Biochemist: What is the starting design, and how does it sit on its target, an LptE family protein from a Saprospiraceae bacterium?

Target: MTTYFVDNFQNDAIGAPGDLHQRFTEGLRAKIRNESRLTYNEQNPDIEFSGRIVRFSITPESPQAGNTVALNKFEITVSVDYFNNKDESKNWKSKQFTFFRTFESDKDFISIQDALIDEIFKQLYENVFNEAFTGW

Starting binder: GLLAAAAQYYYIIQVGLTRGPKAPPLPGFSEADVRRGLELWAGALERLSEEKFRRFVEVAERNREHNRPFVEALAEVLRERDPERAERLLAAVR

Predicted complex (target, then binder):
């Protein structure tokens, strides 16, 4: 196992920022570059990632006892295809990875959105990386 | 682009639709705020070129499970302006 490729992810969640899929793709590439021994190679890679953003949602949560400010849950889901060309038994198709952050409903979501995306994406990269590289 | 300004209202629409009619009033997320957001989206969709509208429909269809509540609310508002495009959206998420 010496090479990897991360194909451009697609954006299938209406309402998500137009560059969200590019941000995810670039962050996953950086995660693997920085934390594995693999070399990026588009031609005949040993492992390959692709997928799509399938959820970008903000939903209200019930107030907690003693809390006067309602919370919102911001959630992102990525559907990932993983191909291991050296061991096809490890392949997965459309595997869902979800993470979230809560924030106070009186906050301006647009102003904090990028920071929340960064926090969620950091965990999503960890989860994808661990799932693909566990048992190596 | 035409959807960029409308995109700012997506979270208001999503939160408002999820809360439902029985939730306590929340400033900025009233039925009127949700309707205004949907009207801005509908206006943007009405002005899209056919090519860009087809791409929007394709995205709605490819991920219909997650897109359906928003698309249904949007199509209801769009129907008064552009019933053909509204029906194409509804068909994509059925």
């Amino acid at each position: 196992m010496t090479t990897y490729f991360v194909d451009n992810f697609q954006n299938d969640a209406i309402g998500a920022p137009g560059d969200l899929h590019q941000r995810f793709t670039e962050g996953l590439r950086a995660k693997i570059r920085n934390e594995s021994r693999l070399t990026y190679n588009e031609q005949n890679p040993d492992i390959e990632f692709s997928g799509r953003i399938v959820r970008f949602s903000i939903t209200p949560e019930s107030p907690q006892a003693g809390n006067t400010v309602a919370l919102n849950k911001f959630e992102i889901t990525v559907s990932v295809d993983y191909f291991n060309n050296k061991d096809e038994s490890k392949n997965w198709k459309s595997k869902q990875f979800t993470f979230f952050r809560t924030f106070e409903s009186d906050k301006d979501f647009i102003s904090i959105q990028d920071a929340l995306i960064d926090e969620i994406f950091k965990q999503l990269y960890e989860n994808v990386f661990n799932e693909a590289f566990t048992g190596w | 682009g035409l959807l960029a300004a409308a995109a700012q209202y997506y979270y208001i629409i999503q939160v408002g639709l999820t809360r439902g009619p029985k939730a306590p009033p929340l400033p900025g997320f009233s039925e009127a705020d949700v309707r205004r957001g949907l009207e801005l989206w509908a206006g943007a969709l009405e002005r899209l070129s056919e090519e860009k509208f087809r791409r929007f429909v394709e995205v709605a269809e490819r991920n219909r499970e997650h897109n359906r509540p928003f698309v249904e609310a949007l199509a209801e508002v769009l129907r008064e302006r552009d019933p053909e495009r509204a029906e194409r959206l509804l068909a994509a998420v059925r």

Structural biologist: The binder's first helix lies against the target's strand at I58 and P60, with binder Y11 also reaching target F109 and I110. Its third and fourth helices meet the target loop carrying D12 and I14. All structures and binding outcomes here are computer predictions, not measurements.

Biochemist: Take a binder mutant with Y to W at position 11, V to A at 15, L to F at 26 and V to T at 59.

Structural biologist: Computed binding goes down. W11 touches target I58 and F109 but misses I110, while the small A15 gives up target I58 and P60. Binder Q14 also loses its backbone hydrogen bond. Thinner packing may be responsible, but no mutation is isolated.

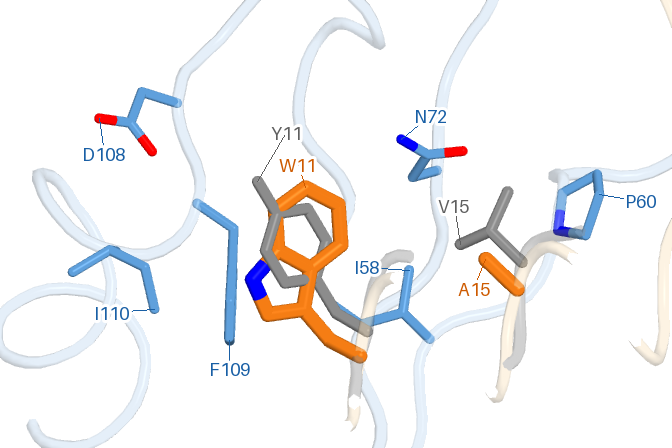
Y to W at 11 and V to A at 15 near target I58, P60 and F109, with old side chains gray, new ones orange and target residues blue. Each close-up shows one of several predicted models, with close polar atoms joined by dashes; the description keeps to bonds found in a majority of the models.

Biochemist: What about Y to F at position 10, Q to M at 14, V to R at 59 and A to I at 60?

Structural biologist: Computed binding drops sharply, and no reliable pose emerges. Binder Y10 and Q14 hydrogen-bond to the target backbone at I14 and I58, which phenylalanine and methionine side chains cannot do. That may contribute.

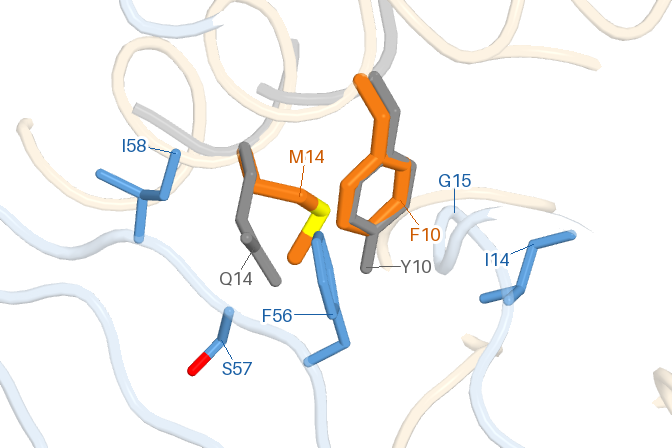
Y to F at 10 and Q to M at 14 beside target I14, G15 and I58.

Biochemist: And Y to W at position 11, Q to K at 14, A to S at 60 and H to F at 66?

Structural biologist: It goes far down in computed binding. The mutations alter the binder's contacts with target I58, F109 and R55, but its placement is too uncertain to show which matters.

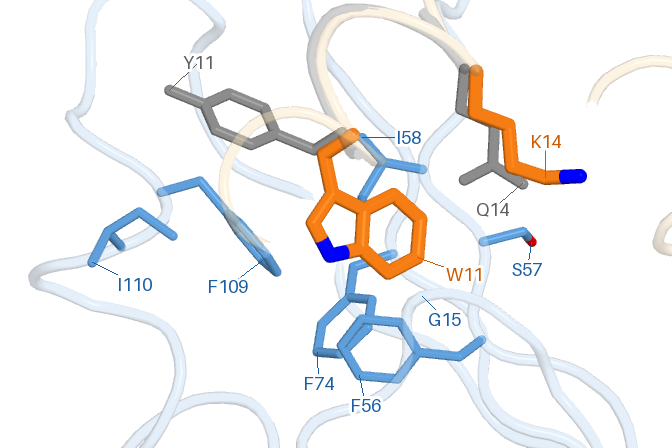
Y to W at 11 and Q to K at 14, overlaid on the parent's pose near target I58 and F109.

Biochemist: Suppose the only mutation is R to N at position 62.

Structural biologist: Computed binding holds about level, so the parent sequence stays. Binder R62 forms a salt bridge with target D12, whereas asparagine only grazes D12 and R52. The bridge seems dispensable here, perhaps because the nearby positive charge of target R52 offsets it.

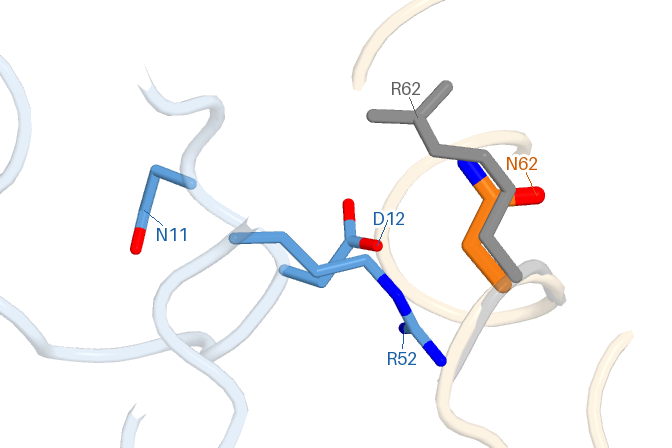
R to N at 62 beside target D12 and R52.

Biochemist: How does Y to W at position 11 do alone?

Structural biologist: Computed binding goes up greatly, and this becomes the parent sequence. Tryptophan keeps tyrosine's contacts with target I58, F109 and I110 and adds F103 and D108. Its larger ring probably covers this mostly hydrophobic patch better, even though binder Y10 and N63 each lose a backbone hydrogen bond. The earlier mutants containing W11 evidently suffered from their accompanying mutations.

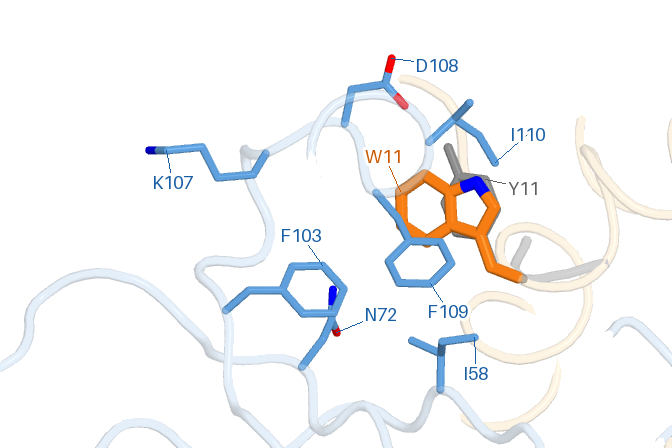
Y to W at 11 among target I58, F103, F109 and I110.

Biochemist: What happens with R to W at position 55?

Structural biologist: There is a large fall in computed binding. Binder R55 only brushes target Q10, and tryptophan finds no lasting partner. Binder W11 slips off target F103, but the contacts don't explain so large a drop.

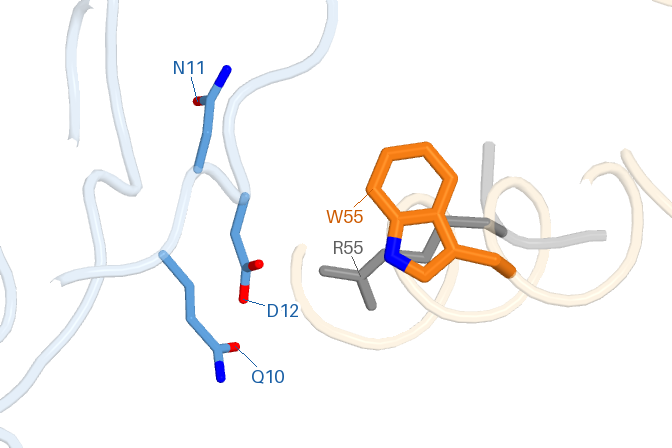
R to W at binder position 55 near target Q10 and D12.

Biochemist: Consider W to Y at position 11, I to V at 12, G to Q at 16 and H to F at 66.

Structural biologist: Down goes computed binding, a long way. The binder shifts, and F66 gains target A13 and F56, but Y11 holds only target F109 and I110. Binder Q14 loses its hydrogen bond, and T18 leaves target P60. The new contacts apparently cannot repay a loosened first helix.

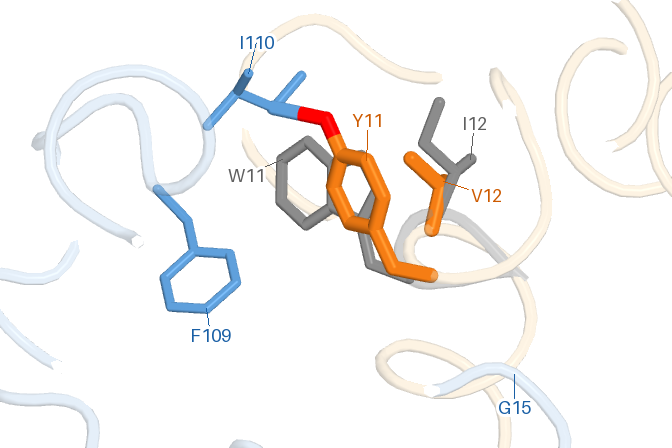
W to Y at 11 and I to V at 12 near target F109 and I110, with the old binder overlaid on the new pose.

Biochemist: And Y to S at position 10, W to L at 11, V to F at 15 and R to H at 62?

Structural biologist: Computed binding goes down steeply. In a shifted pose, S10 hydrogen-bonds to target G15, and H62 to target D12 and R52. However, L11 misses target I110, F15 trades target P60 for N72, and binder Q14 loses its backbone bond. Extra hydrogen bonds elsewhere do not rescue this combination.

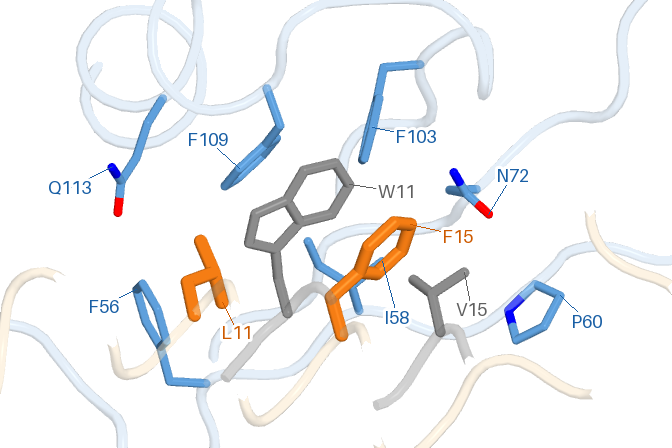
W to L at 11 and V to F at 15 near target I58, N72 and F109.

Biochemist: What of V to Y at position 15, R to A at 19, R to N at 62 and N to F at 67?

Structural biologist: The mutant falls far below the parent sequence in computed binding, with no dependable pose. Bulky rings replace binder V15, on target I58 and P60, and binder N67, on target I14. Crowding is possible but unproven.

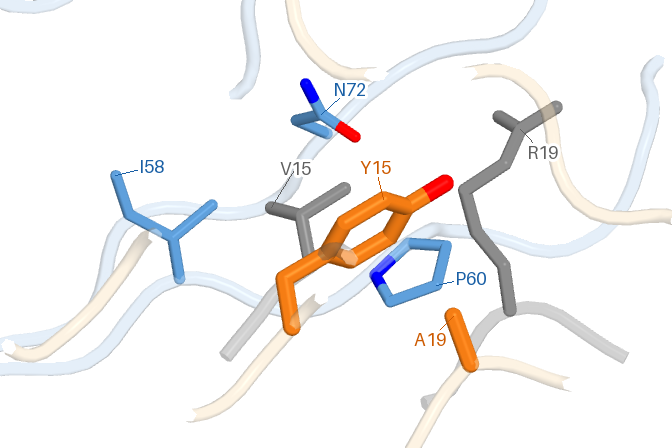
V to Y at 15 and R to A at 19 near target I58 and P60.

Biochemist: How about Q to I at position 8, Q to V at 14, R to T at 55 and N to L at 63?

Structural biologist: Computed binding sinks heavily, and the binder cannot be placed with confidence. Hydrophobic side chains replace binder Q14 and N63, which hydrogen-bond to the target backbone at I58 and V54. Leaving those backbone groups unpaired could be costly.

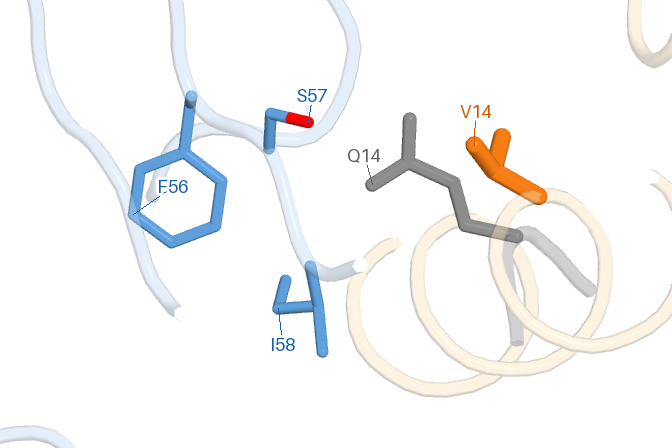
Q to V at 14, overlaid on the parent's pose beside target S57 and I58.

Biochemist: Take Q to A at position 8, Y to F at 10, Q to F at 14 and H to I at 66.

Structural biologist: A steep decline in computed binding follows, again without a trustworthy pose. Phenylalanine cannot reproduce binder Q14's hydrogen bond, though the other mutations may share the blame.

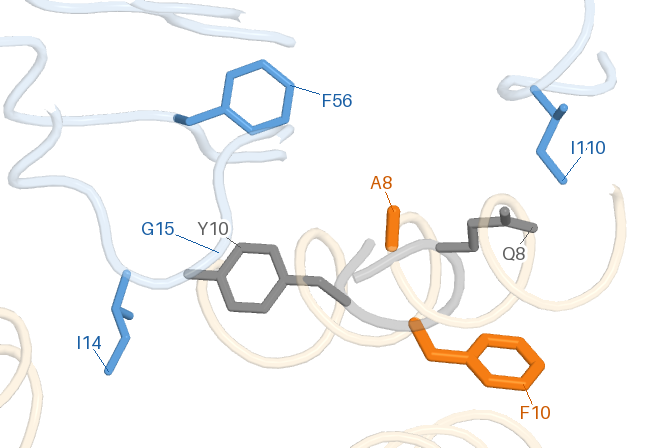
Y to F at 10 and Q to A at 8 near target I14, G15 and I110.

Biochemist: And A to R at position 7, Y to H at 10, R to W at 62 and F to E at 70?

Structural biologist: Computed binding goes way down, and the pose is unresolved. Binder Y10 and F70 both rest on target I14, so a more polar ring and a charged glutamate plausibly suit that hydrophobic side chain poorly.

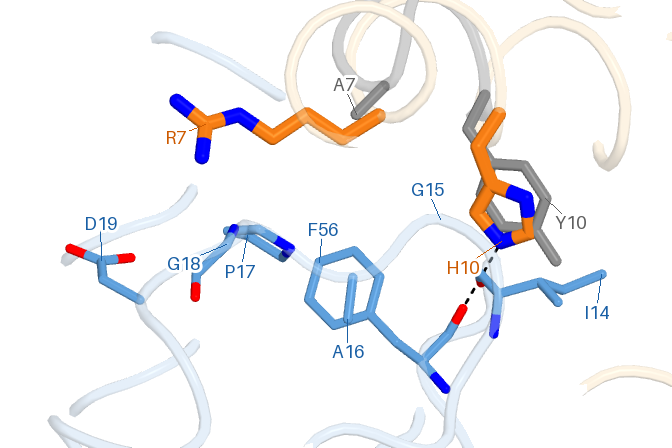
Y to H at 10 and A to R at 7 near target I14, G15 and P17.

Biochemist: What comes of A to V at position 7, L to W at 26, V to I at 59 and N to D at 63?

Structural biologist: Computed binding goes up, and all four mutations enter the parent sequence. D63 exchanges a hydrogen bond to the target's V54 backbone for a salt bridge with target R55. I59 stays on target D12, while V7 and W26 make only glancing contacts, and binder W11 leaves target F103. The charge pairing is an appealing explanation, but it isn't tested alone.

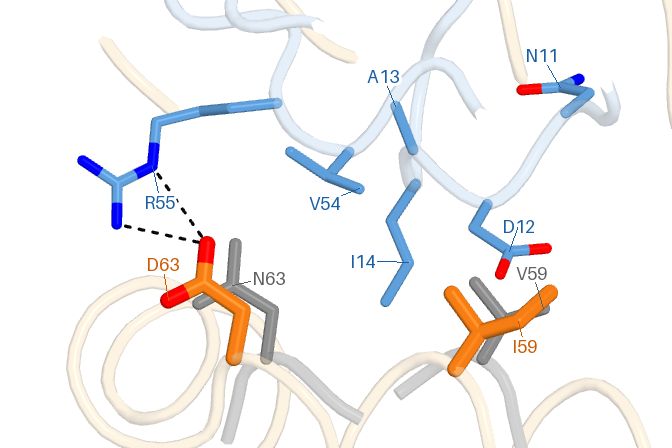
V to I at 59 and N to D at 63 near target D12, V54 and R55.

Biochemist: Suppose we change just W to M at position 11.

Structural biologist: That sends computed binding far down. Methionine keeps target I58 and F109 and reaches target F56, S57 and F74, but loses I110. Touching more residues is not enough: a flexible chain probably cannot replace the broad, rigid ring.

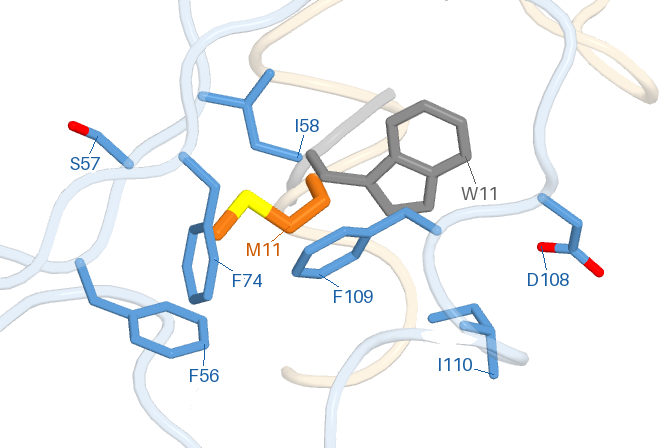
W to M at 11 among target I58, F74, F109 and I110.

Biochemist: What about G to S at position 1, Y to S at 10, V to I at 15 and T to A at 18?

Structural biologist: Up goes computed binding, making this the parent sequence. I15 rests on target I58 and A18 on target P60, while S1 has no regular contact. S10 gives up tyrosine's packing on the target's I14 loop, and binder W41 leaves it too, but binder I59 now reaches I14. The contacts don't clearly explain the gain.

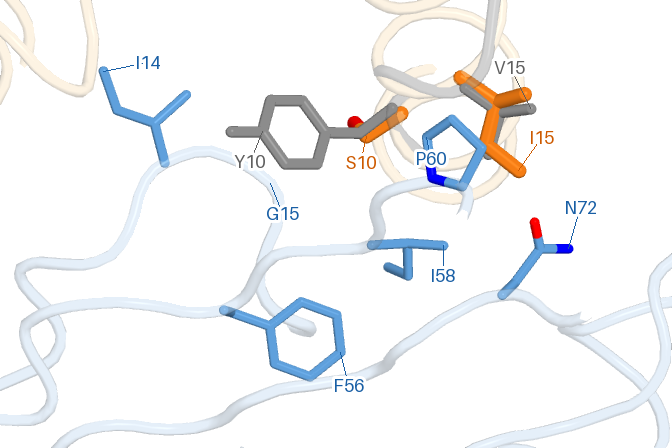
V to I at 15 and Y to S at 10 near target I14, G15 and I58.

Biochemist: And Q to Y at position 14, I to W at 15, F to V at 56 and R to Q at 62?

Structural biologist: Computed binding plunges, leaving no credible pose. Two large rings replace binder Q14 and I15 beside target I58, and binder F56, which covers target I14, shrinks. Either could hurt.

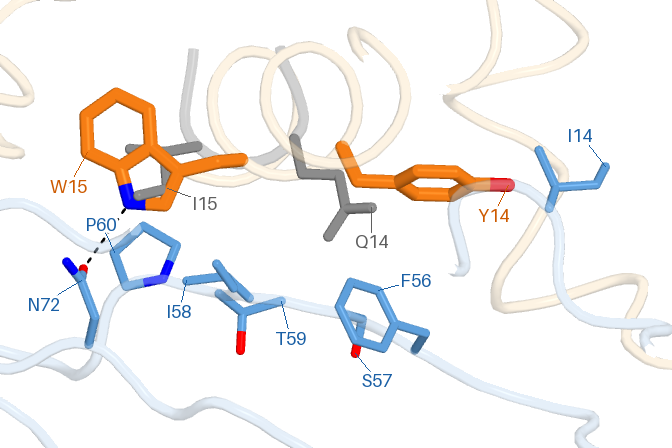
I to W at 15 and Q to Y at 14 near target S57, I58 and P60.

Biochemist: Which design is best overall?

Structural biologist: The current parent sequence, with computed binding far above the start and a confidently predicted interface. It carries S1, V7, S10, W11, I15, A18, W26, I59 and D63.

Final binder: SLLAAAVQYSWIIQIGLARGPKAPPWPGFSEADVRRGLELWAGALERLSEEKFRRFVEIAERDREHNRPFVEALAEVLRERDPERAERLLAAVR

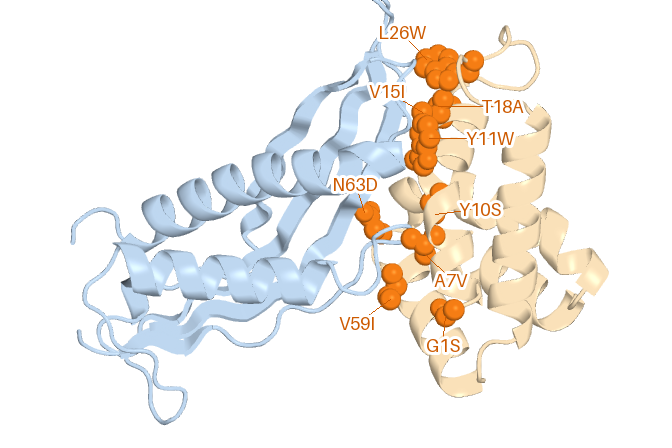
The final complex, with the target pale blue, the binder pale orange and side chains that differ from the start as orange spheres.

Biochemist: So what does this target want from a binder?

Structural biologist: The predictions most clearly favor tryptophan at binder position 11, against target I58, F109 and I110. Alone, it far outperforms tyrosine and methionine.

With less direct evidence, they favor Q14 for hydrogen-bonding to the target's I58 backbone, a branched aliphatic residue at 15, and a small one at 18 against target P60. Binder F56, I59, N67 and F70 surround target I14 with a mostly hydrophobic surface, and an acidic residue at 63 complements target R55. The binder's own R55 ends up paired with target D12, while binder positions 10 and 62 seem more forgiving.

They disfavor shrinking W11 or putting tryptophan at 55. Replacing Q14, placing an aromatic ring at 15 and putting a charge at 70 also accompany large predicted losses, though only alongside other mutations.